# Side-chain changes in a minibinder for UPF0102 protein B4O97_16555

The target is the UPF0102 protein B4O97_16555 from Marispirochaeta: MNRSQQGRSGEQEAACYLQNLGHDIVTRNYSARNGEIDLITSLDERLHFVEVKKWILPRENLEFSINRRKIHRIRRTAEDFLAKNSRFRNWEKQFDVVYISETDRCVHYIPQAFEGGAE

The starting binder has 79 residues: MSNLEKYKEKKEKLKDVVKKLGDKFDKLSPEDKSEFITLYLEVIIIFGANEGLEEISDSTINKMDDLLEELNEILKKAQ

Computed backbone of the complex, before any changes:
Amino acid sequence: MNRSQQGRSGEQEAACYLQNLGHDIVTRNYSARNGEIDLITSLDERLHFVEVKKWILPRENLEFSINRRKIHRIRRTAEDFLAKNSRFRNWEKQFDVVYISETDRCVHYIPQAFEGGAE
Amino acid sequence: MSNLEKYKEKKEKLKDVVKKLGDKFDKLSPEDKSEFITLYLEVIIIFGANEGLEEISDSTINKMDDLLEELNEILKKAQ
Repeated sequence: MNRSQQGRSGEQEAACYLQNLGHDIVTRNYSARNGEIDLITSLDERLHFVEVKKWILPRENLEFSINRRKIHRIRRTAEDFLAKNSRFRNWEKQFDVVYISETDRCVHYIPQAFEGGAE
Repeated sequence: MSNLEKYKEKKEKLKDVVKKLGDKFDKLSPEDKSEFITLYLEVIIIFGANEGLEEISDSTINKMDDLLEELNEILKKAQ
């Protein structure tokens, strides 16, 4: 099995976690010219743009961080989604990160991990 | 103090408390280990999001203060 099947497994795990918190899945693997968003969910008239990351304790390296370049791409991709889906125009928007720990199988959900804003 | 100066000061404080908790990680309760990991991940997101910026938002400064408070609470329990 290849990377895309492994990536979908982690994203499904994140999706299930968020659904257990009451989220509805709006779309998965949204792609635009400027980037991708792993999950877009909704809860209580709030739209969540979610990045899913796998990580391995206790190593810290750049592979597990979300840098400014990635954040910029996520923000621009979210703007593209909103432009094409006007029904969410008046909803609150939020950028979240879900870390999936491969060591202990725990999900670490970080709501509002970074702010939205045009740069 | 400008937000950039506040950011640099709080960044060093966050690095220090994270290092101290990392040194004590194996001695933390299971609950405190999980909380520390989540807080640590939030810290590295902030550092990555603000790398090289000249202007830092009030929201970022406030979040750094919250993280410092929470991490120091865990550290006190570990001492």

The target site combines strand residues, including W55, Y99, H108 and I110, with a loop leading to R68. The binder meets it mainly with helix 2. All structures and binding effects described here are computed, not measured. Each trial changes the parent, the best design so far, and is compared with it.

## Trial 1: E to Y at position 51

Binder E51 lies in the loop after helix 2 and only grazes target R68. With tyrosine there, predicted binding is essentially unchanged, and the parent stays. The ring also just brushes R68, so it appears to find no new surface to cover.

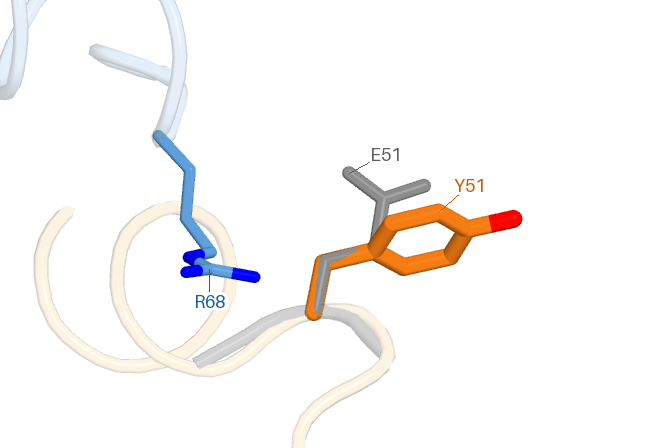
E to Y at position 51 near target R68, with the old side chain gray, the new one orange and target residues blue. Throughout, dashed lines are the polar contacts of just the one model drawn; some don't hold up in repeat predictions, and the text doesn't count them.

## Trial 2: L to F at position 14 and S to K at position 59

Binder L14, in helix 1, has no lasting target contact, while S59, in helix 3, lies at the edge of target E115. The pair is computed to be favorable and becomes the parent. K59 forms a salt bridge with E115, and binder F47 gains contact with target L62, while F14 stays off the target. The charge pairing may help, but neither change is tested alone.

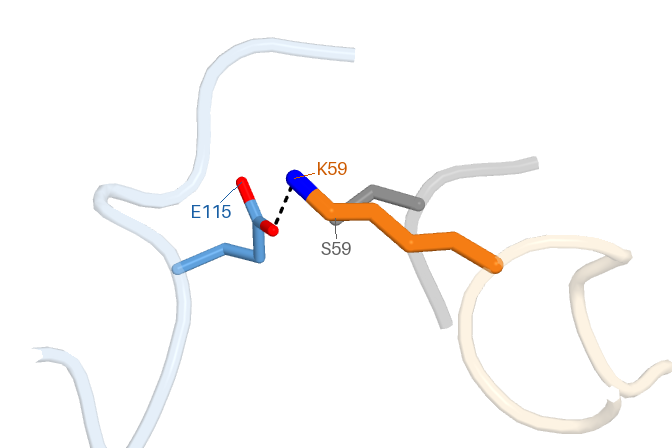
S to K at position 59, with target E115.

## Trial 3: S to H at position 34

Binder S34, in helix 2, scarcely reaches target H108. Histidine is predicted to boost binding and is carried forward. It rests against H108 and hydrogen bonds to the backbone of target V107. A longer polar side chain probably suits this position because it can reach a strand's exposed backbone while covering the neighboring ring.

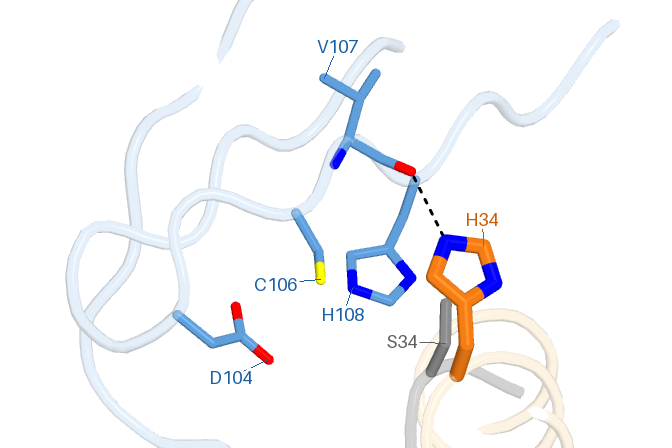
S to H at position 34, with target D104, C106, V107 and H108.

## Trial 4: G to Y at positions 48 and 52

Binder G48, in helix 2, makes a backbone hydrogen bond with the backbone of target R68; G52, in the following loop, has no stable contact. The double change is computed to be strongly unfavorable and is dropped. The variant cannot be placed on the target with confidence. Large rings may crowd the close backbone approach or distort the turn, and either could be responsible.

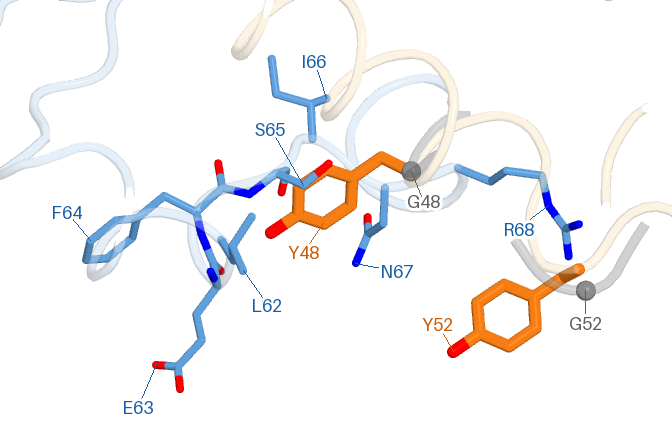
G to Y at positions 48 and 52, overlaid on the parent's pose, with target L62 through R68.

## Trial 5: I to T at position 44

Binder I44, in helix 2, lies against target S65. Threonine is computed to be favorable, giving a new parent. It hydrogen bonds to S65 and fits against target E63 and F64, while binder V18 and Y40 gain contacts along the same loop. Threonine keeps isoleucine's branching but is smaller and carries a hydroxyl, which likely matches this partly polar surface better.

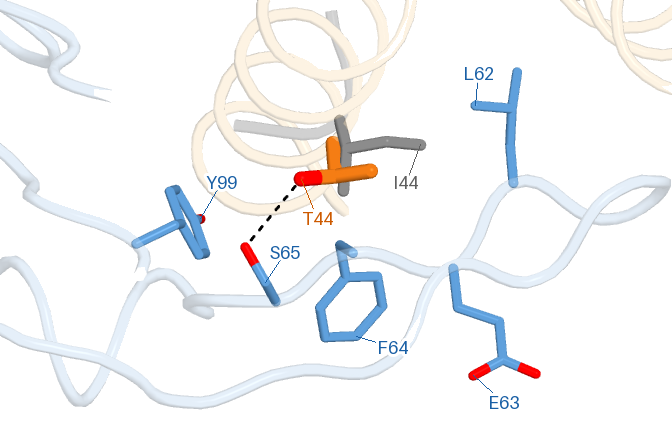
I to T at position 44, with target L62, E63, F64, S65 and Y99.

## Trial 6: V to L at position 18 and L to F at position 41

Binder V18, in helix 1, touches target L62, and L41, in helix 2, nestles among target W55, Y99 and H108. Together the changes are predicted to diminish binding, so the parent is retained. L18 still meets L62, and F41 additionally reaches target S101, but binder I37 leaves W55 and T44 leaves target F64. The added bulk may displace its neighbors.

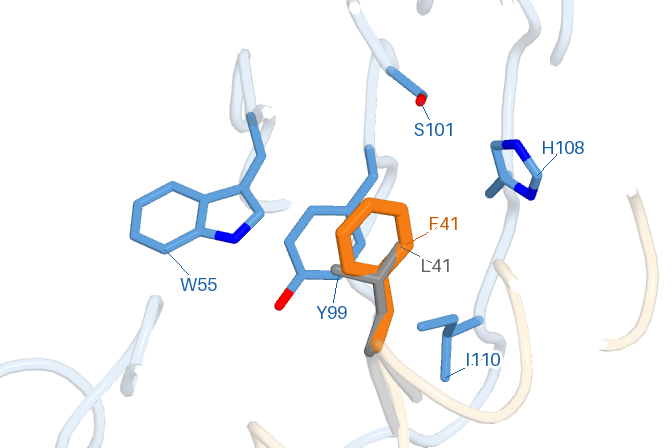
L to F at position 41, with target W55, Y99, S101, H108 and I110.

## Trial 7: H to G at position 34

Binder H34 contacts target H108 and bonds to the V107 backbone. Glycine is predicted to diminish binding sharply, and histidine stays. G34 loses the hydrogen bond and hardly meets H108. Like the earlier serine, it seems too short for this site, and it may also weaken the helix.

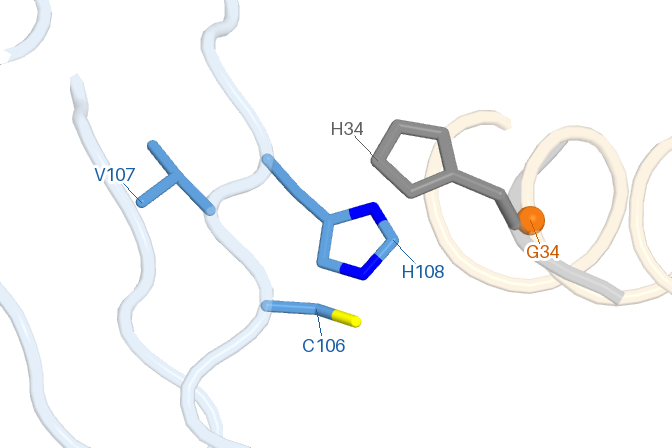
H to G at position 34, with target C106, V107 and H108.

## Trial 8: F to V at position 25

Binder F25, in helix 1, makes no persistent target contact. The change is computed to be roughly neutral and is not adopted. Valine skims target R59, while the binder's V43 and K59 lose some packing. At this stage, the position seems peripheral enough to accept a smaller hydrophobic residue.

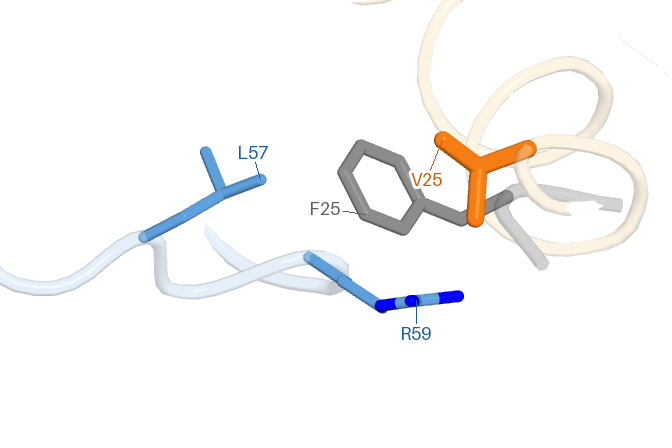
F to V at position 25, with target L57 and R59.

## Trial 9: F to Q at position 25 and T to L at position 38

Binder F25 sits clear of the target, whereas T38, in helix 2, hydrogen bonds to target H108. This combination is computed to be highly unfavorable and is discarded. L38 touches H108 but cannot bond to it, and binder H34 loses its bond to target V107. Losing these polar links is a plausible cause, though Q25, still off the target, could also disturb the binder's own packing.

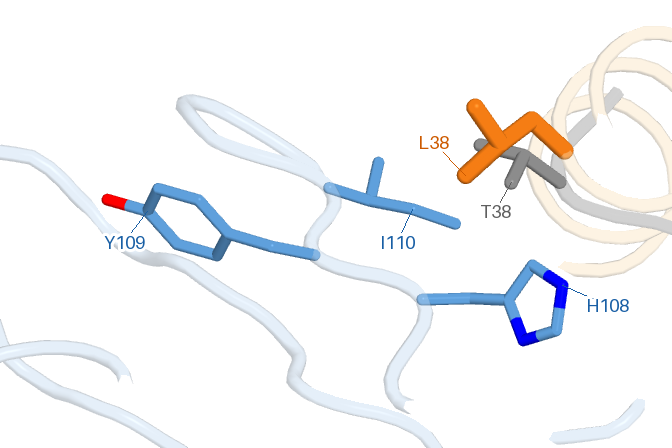
T to L at position 38, with target H108, Y109 and I110.

## Trial 10: F to I at position 14

Binder F14 now lightly brushes target L62. Isoleucine is predicted to diminish binding, so phenylalanine remains. I14 has no regular target contact; binder F25 and I37 gain contact with target T103, and H34 loses its backbone bond. The ring may help position the helices, since its slight direct contact hardly explains the result.

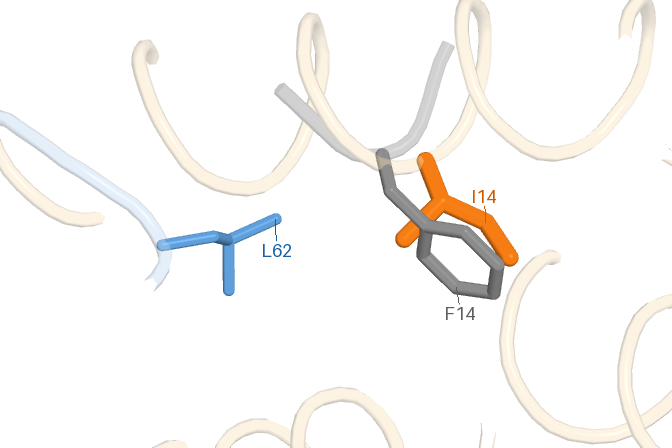
F to I at position 14, with target L62.

## Trial 11: I to P at position 45

Binder I45, in helix 2, covers target V97, Y99, I110 and A113. Proline is computed to be very unfavorable and is rejected. Of those partners it retains only A113, and binder H34 and T44 also lose contacts. Proline lacks a backbone NH, so it probably distorts the helix as well as leaving a hydrophobic patch uncovered.

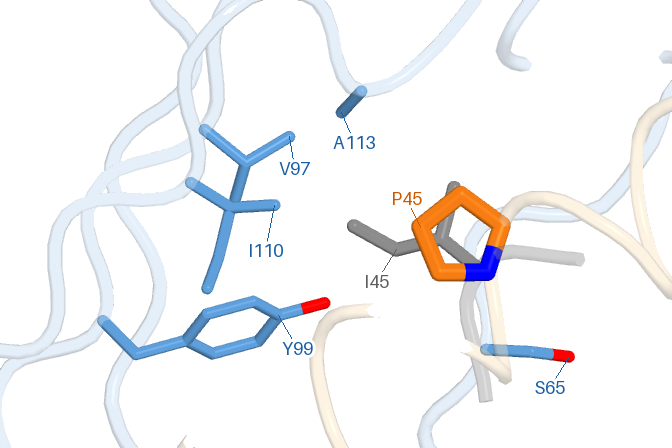
I to P at position 45, with target S65, V97, Y99, I110 and A113.

## Trial 12: G to S at position 48

Binder G48 bonds backbone to backbone with target R68. Serine is predicted to diminish binding, and the parent keeps glycine. S48 instead touches target I66 and bonds to its backbone, while binder T44 and E51 come away from target F64. Even a small side chain appears to disturb this close approach, consistent with the tyrosine variant.

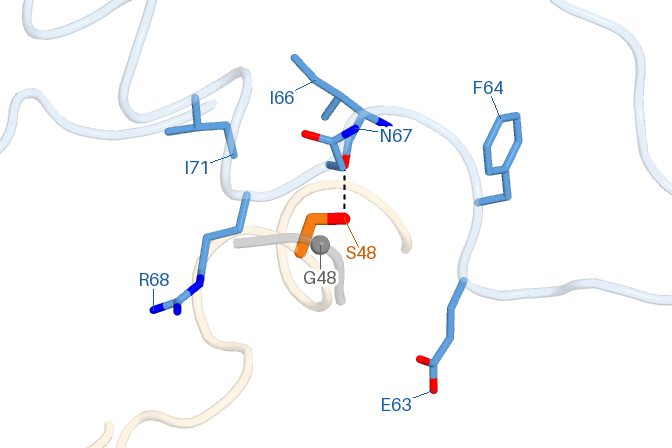
G to S at position 48, with target E63, F64, I66, N67, R68 and I71.

## Trial 13: Y to L at position 40 and E to D at position 51

Binder Y40, in helix 2, lies on target P58 and L62 and bonds to the N61 backbone; binder E51 now rests on target F64. Predicted binding hardly moves, and the parent stands. L40 makes no lasting target contact and binder T44 loses its bond to target S65, but the backbones of binder D51 and A49 bond to target R68. Gains and losses may cancel.

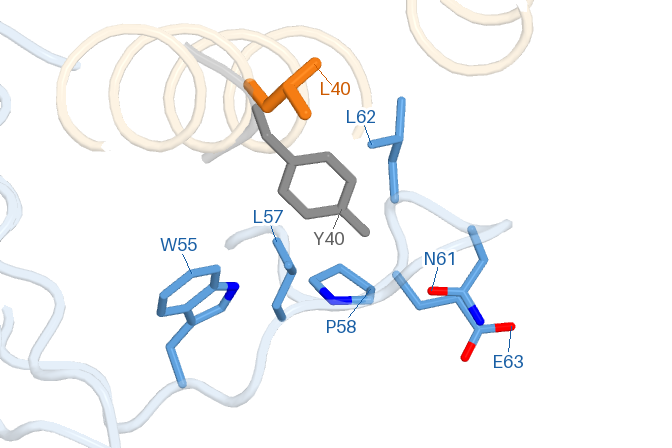
Y to L at position 40, with target W55, L57, P58, N61, L62 and E63.

## Trial 14: L to F at position 41

This trial isolates the change at binder L41, amid target W55, Y99 and H108. It is computed to be strongly unfavorable, and leucine is kept. F41 touches the same residues, so the contacts alone do not explain the loss. A broad, rigid ring may fit poorly among the target's own rings.

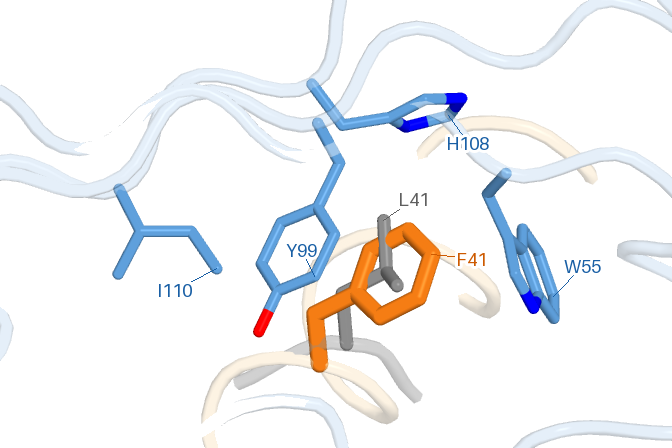
L to F at position 41, with target W55, Y99, H108 and I110.

## Trial 15: Y to V at position 40 and K to Y at position 59

Binder Y40 contacts target P58, N61 and L62, and binder K59 pairs with target E115. The changes are predicted to boost binding, and this design becomes the parent. V40 settles against target W55, binder F36 gains target L57, and binder F25 and I37 reach target T103. Y59 has no stable target contact, so the salt bridge seems dispensable. Compact valine may let helix 2 seat better, although the credit cannot be divided.

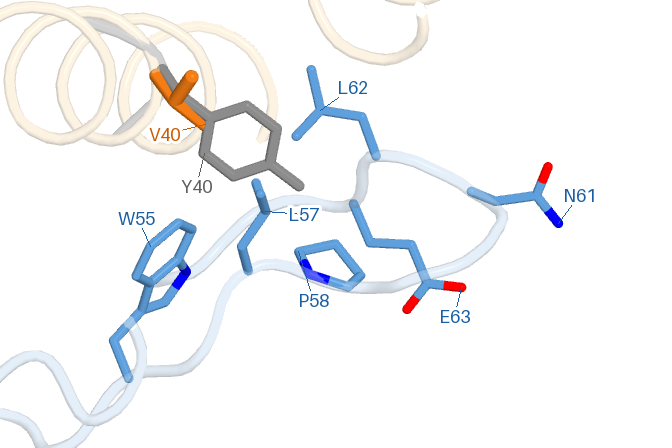
Y to V at position 40, with target W55, L57, P58, N61, L62 and E63.

## Trial 16: L to F at position 41 and V to I at position 43

Binder L41 now touches target I110 as well as W55, Y99 and H108; its helix neighbor V43 grazes target L62. The pair is predicted to diminish binding greatly and is set aside. F41 trades I110 for target S101, and binder I37 and V40 both leave W55. I43 remains marginal, so the earlier phenylalanine results make position 41 the likelier cause.

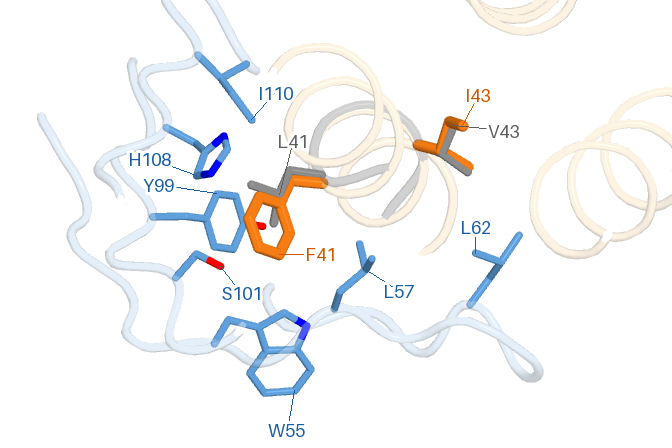
L to F at position 41 and V to I at position 43, with target W55, L57, L62, Y99, S101, H108 and I110.

## Trial 17: E to V at position 51

Binder E51 lies against target F64, and its backbone bonds to target R68. Valine is computed to be markedly unfavorable, so glutamate stays. The R68 bond survives, but V51 and binder F47 lose F64, and binder T44 loses its backbone bond to target S65. Valine's branching may strain the loop. Charge alone is an incomplete explanation, since tyrosine was tolerated in the starting design.

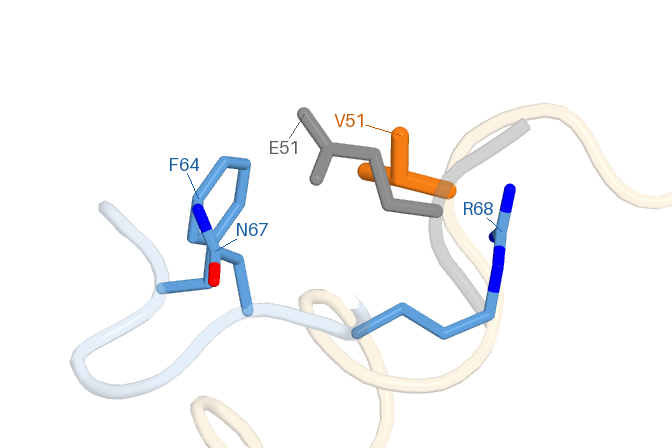
E to V at position 51, with target F64, N67 and R68.

## Trial 18: L to I at position 41 and E to Q at position 51

Binder L41 sits among target W55, Y99, H108 and I110, while E51 meets target F64 and R68. These conservative changes are predicted to diminish binding substantially and are not kept. I41 retains leucine's partners, but Q51 loses the R68 bond, and binder T44 loses contacts with target L62 and S65. Altered branching, lost charge or both could be responsible.

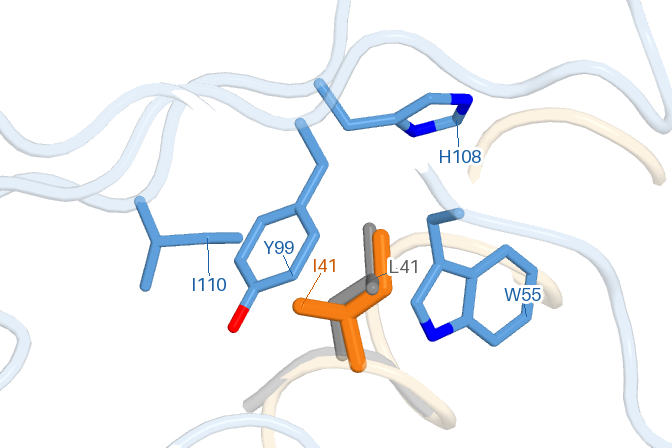
L to I at position 41, with target W55, Y99, H108 and I110.

## Trial 19: T to V at position 44 and F to Y at position 47

Binder T44 lines target L62 through S65, bonding to S65 through both side chain and backbone. Binder F47, also in helix 2, lies on L62 and F64. The pair is computed to be unfavorable, leaving the parent in place. Y47 keeps its partners, whereas V44 retains only F64. Valine resembles threonine without the hydroxyl, so this result agrees with the isoleucine comparison, though Y47 may contribute.

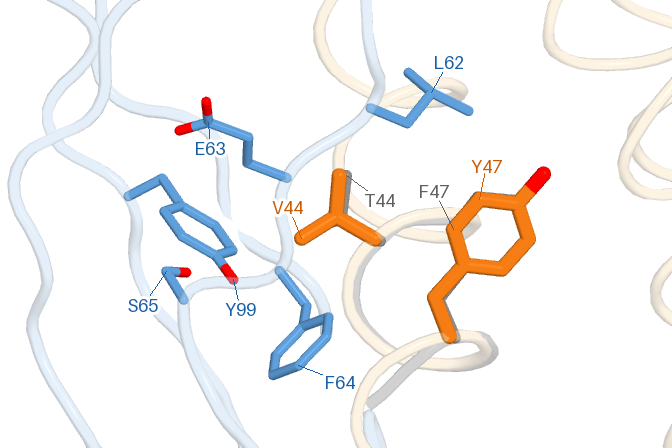
T to V at position 44 and F to Y at position 47, with target L62, E63, F64, S65 and Y99.

## The resulting design

The best design comes from trial 15 and differs from the start by F14, H34, V40, T44 and Y59. It is predicted to bind far better than the starting design, with a confidently modelled interface.

Its sequence is: MSNLEKYKEKKEKFKDVVKKLGDKFDKLSPEDKHEFITLVLEVTIIFGANEGLEEISDYTINKMDDLLEELNEILKKAQ

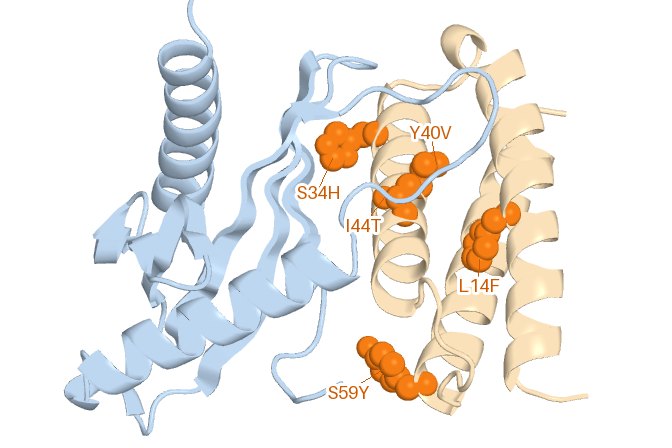
The final complex, with the target pale blue, the binder pale orange and side chains that differ from the start as orange spheres.

## What this target wants from a binder

The predictions favor a helix with closely fitted aliphatic side chains at its center: leucine at binder position 41 among target W55, Y99 and H108, and isoleucine at 45 over target Y99, I110 and A113. Binder I37 and V40 extend this surface across W55, although valine's benefit is seen only alongside Y59. In helix 1, phenylalanine is preferred to isoleucine at 14, perhaps for structural support.

Around that center, the predictions favor well-placed polar groups: histidine at 34 for the target's V107 backbone, threonine at 44 for target S65 and, less certainly, threonine at 38 for target H108. Glycine at 48 lets the backbone approach target R68, with glutamate at 51 beside target F64.

The changes to avoid are phenylalanine at 41, proline at 45, glycine at 34, valine at 51 and added bulk at 48. Against this target, the modelled gains seem to depend more on fit and hydrogen bonding than on side-chain size.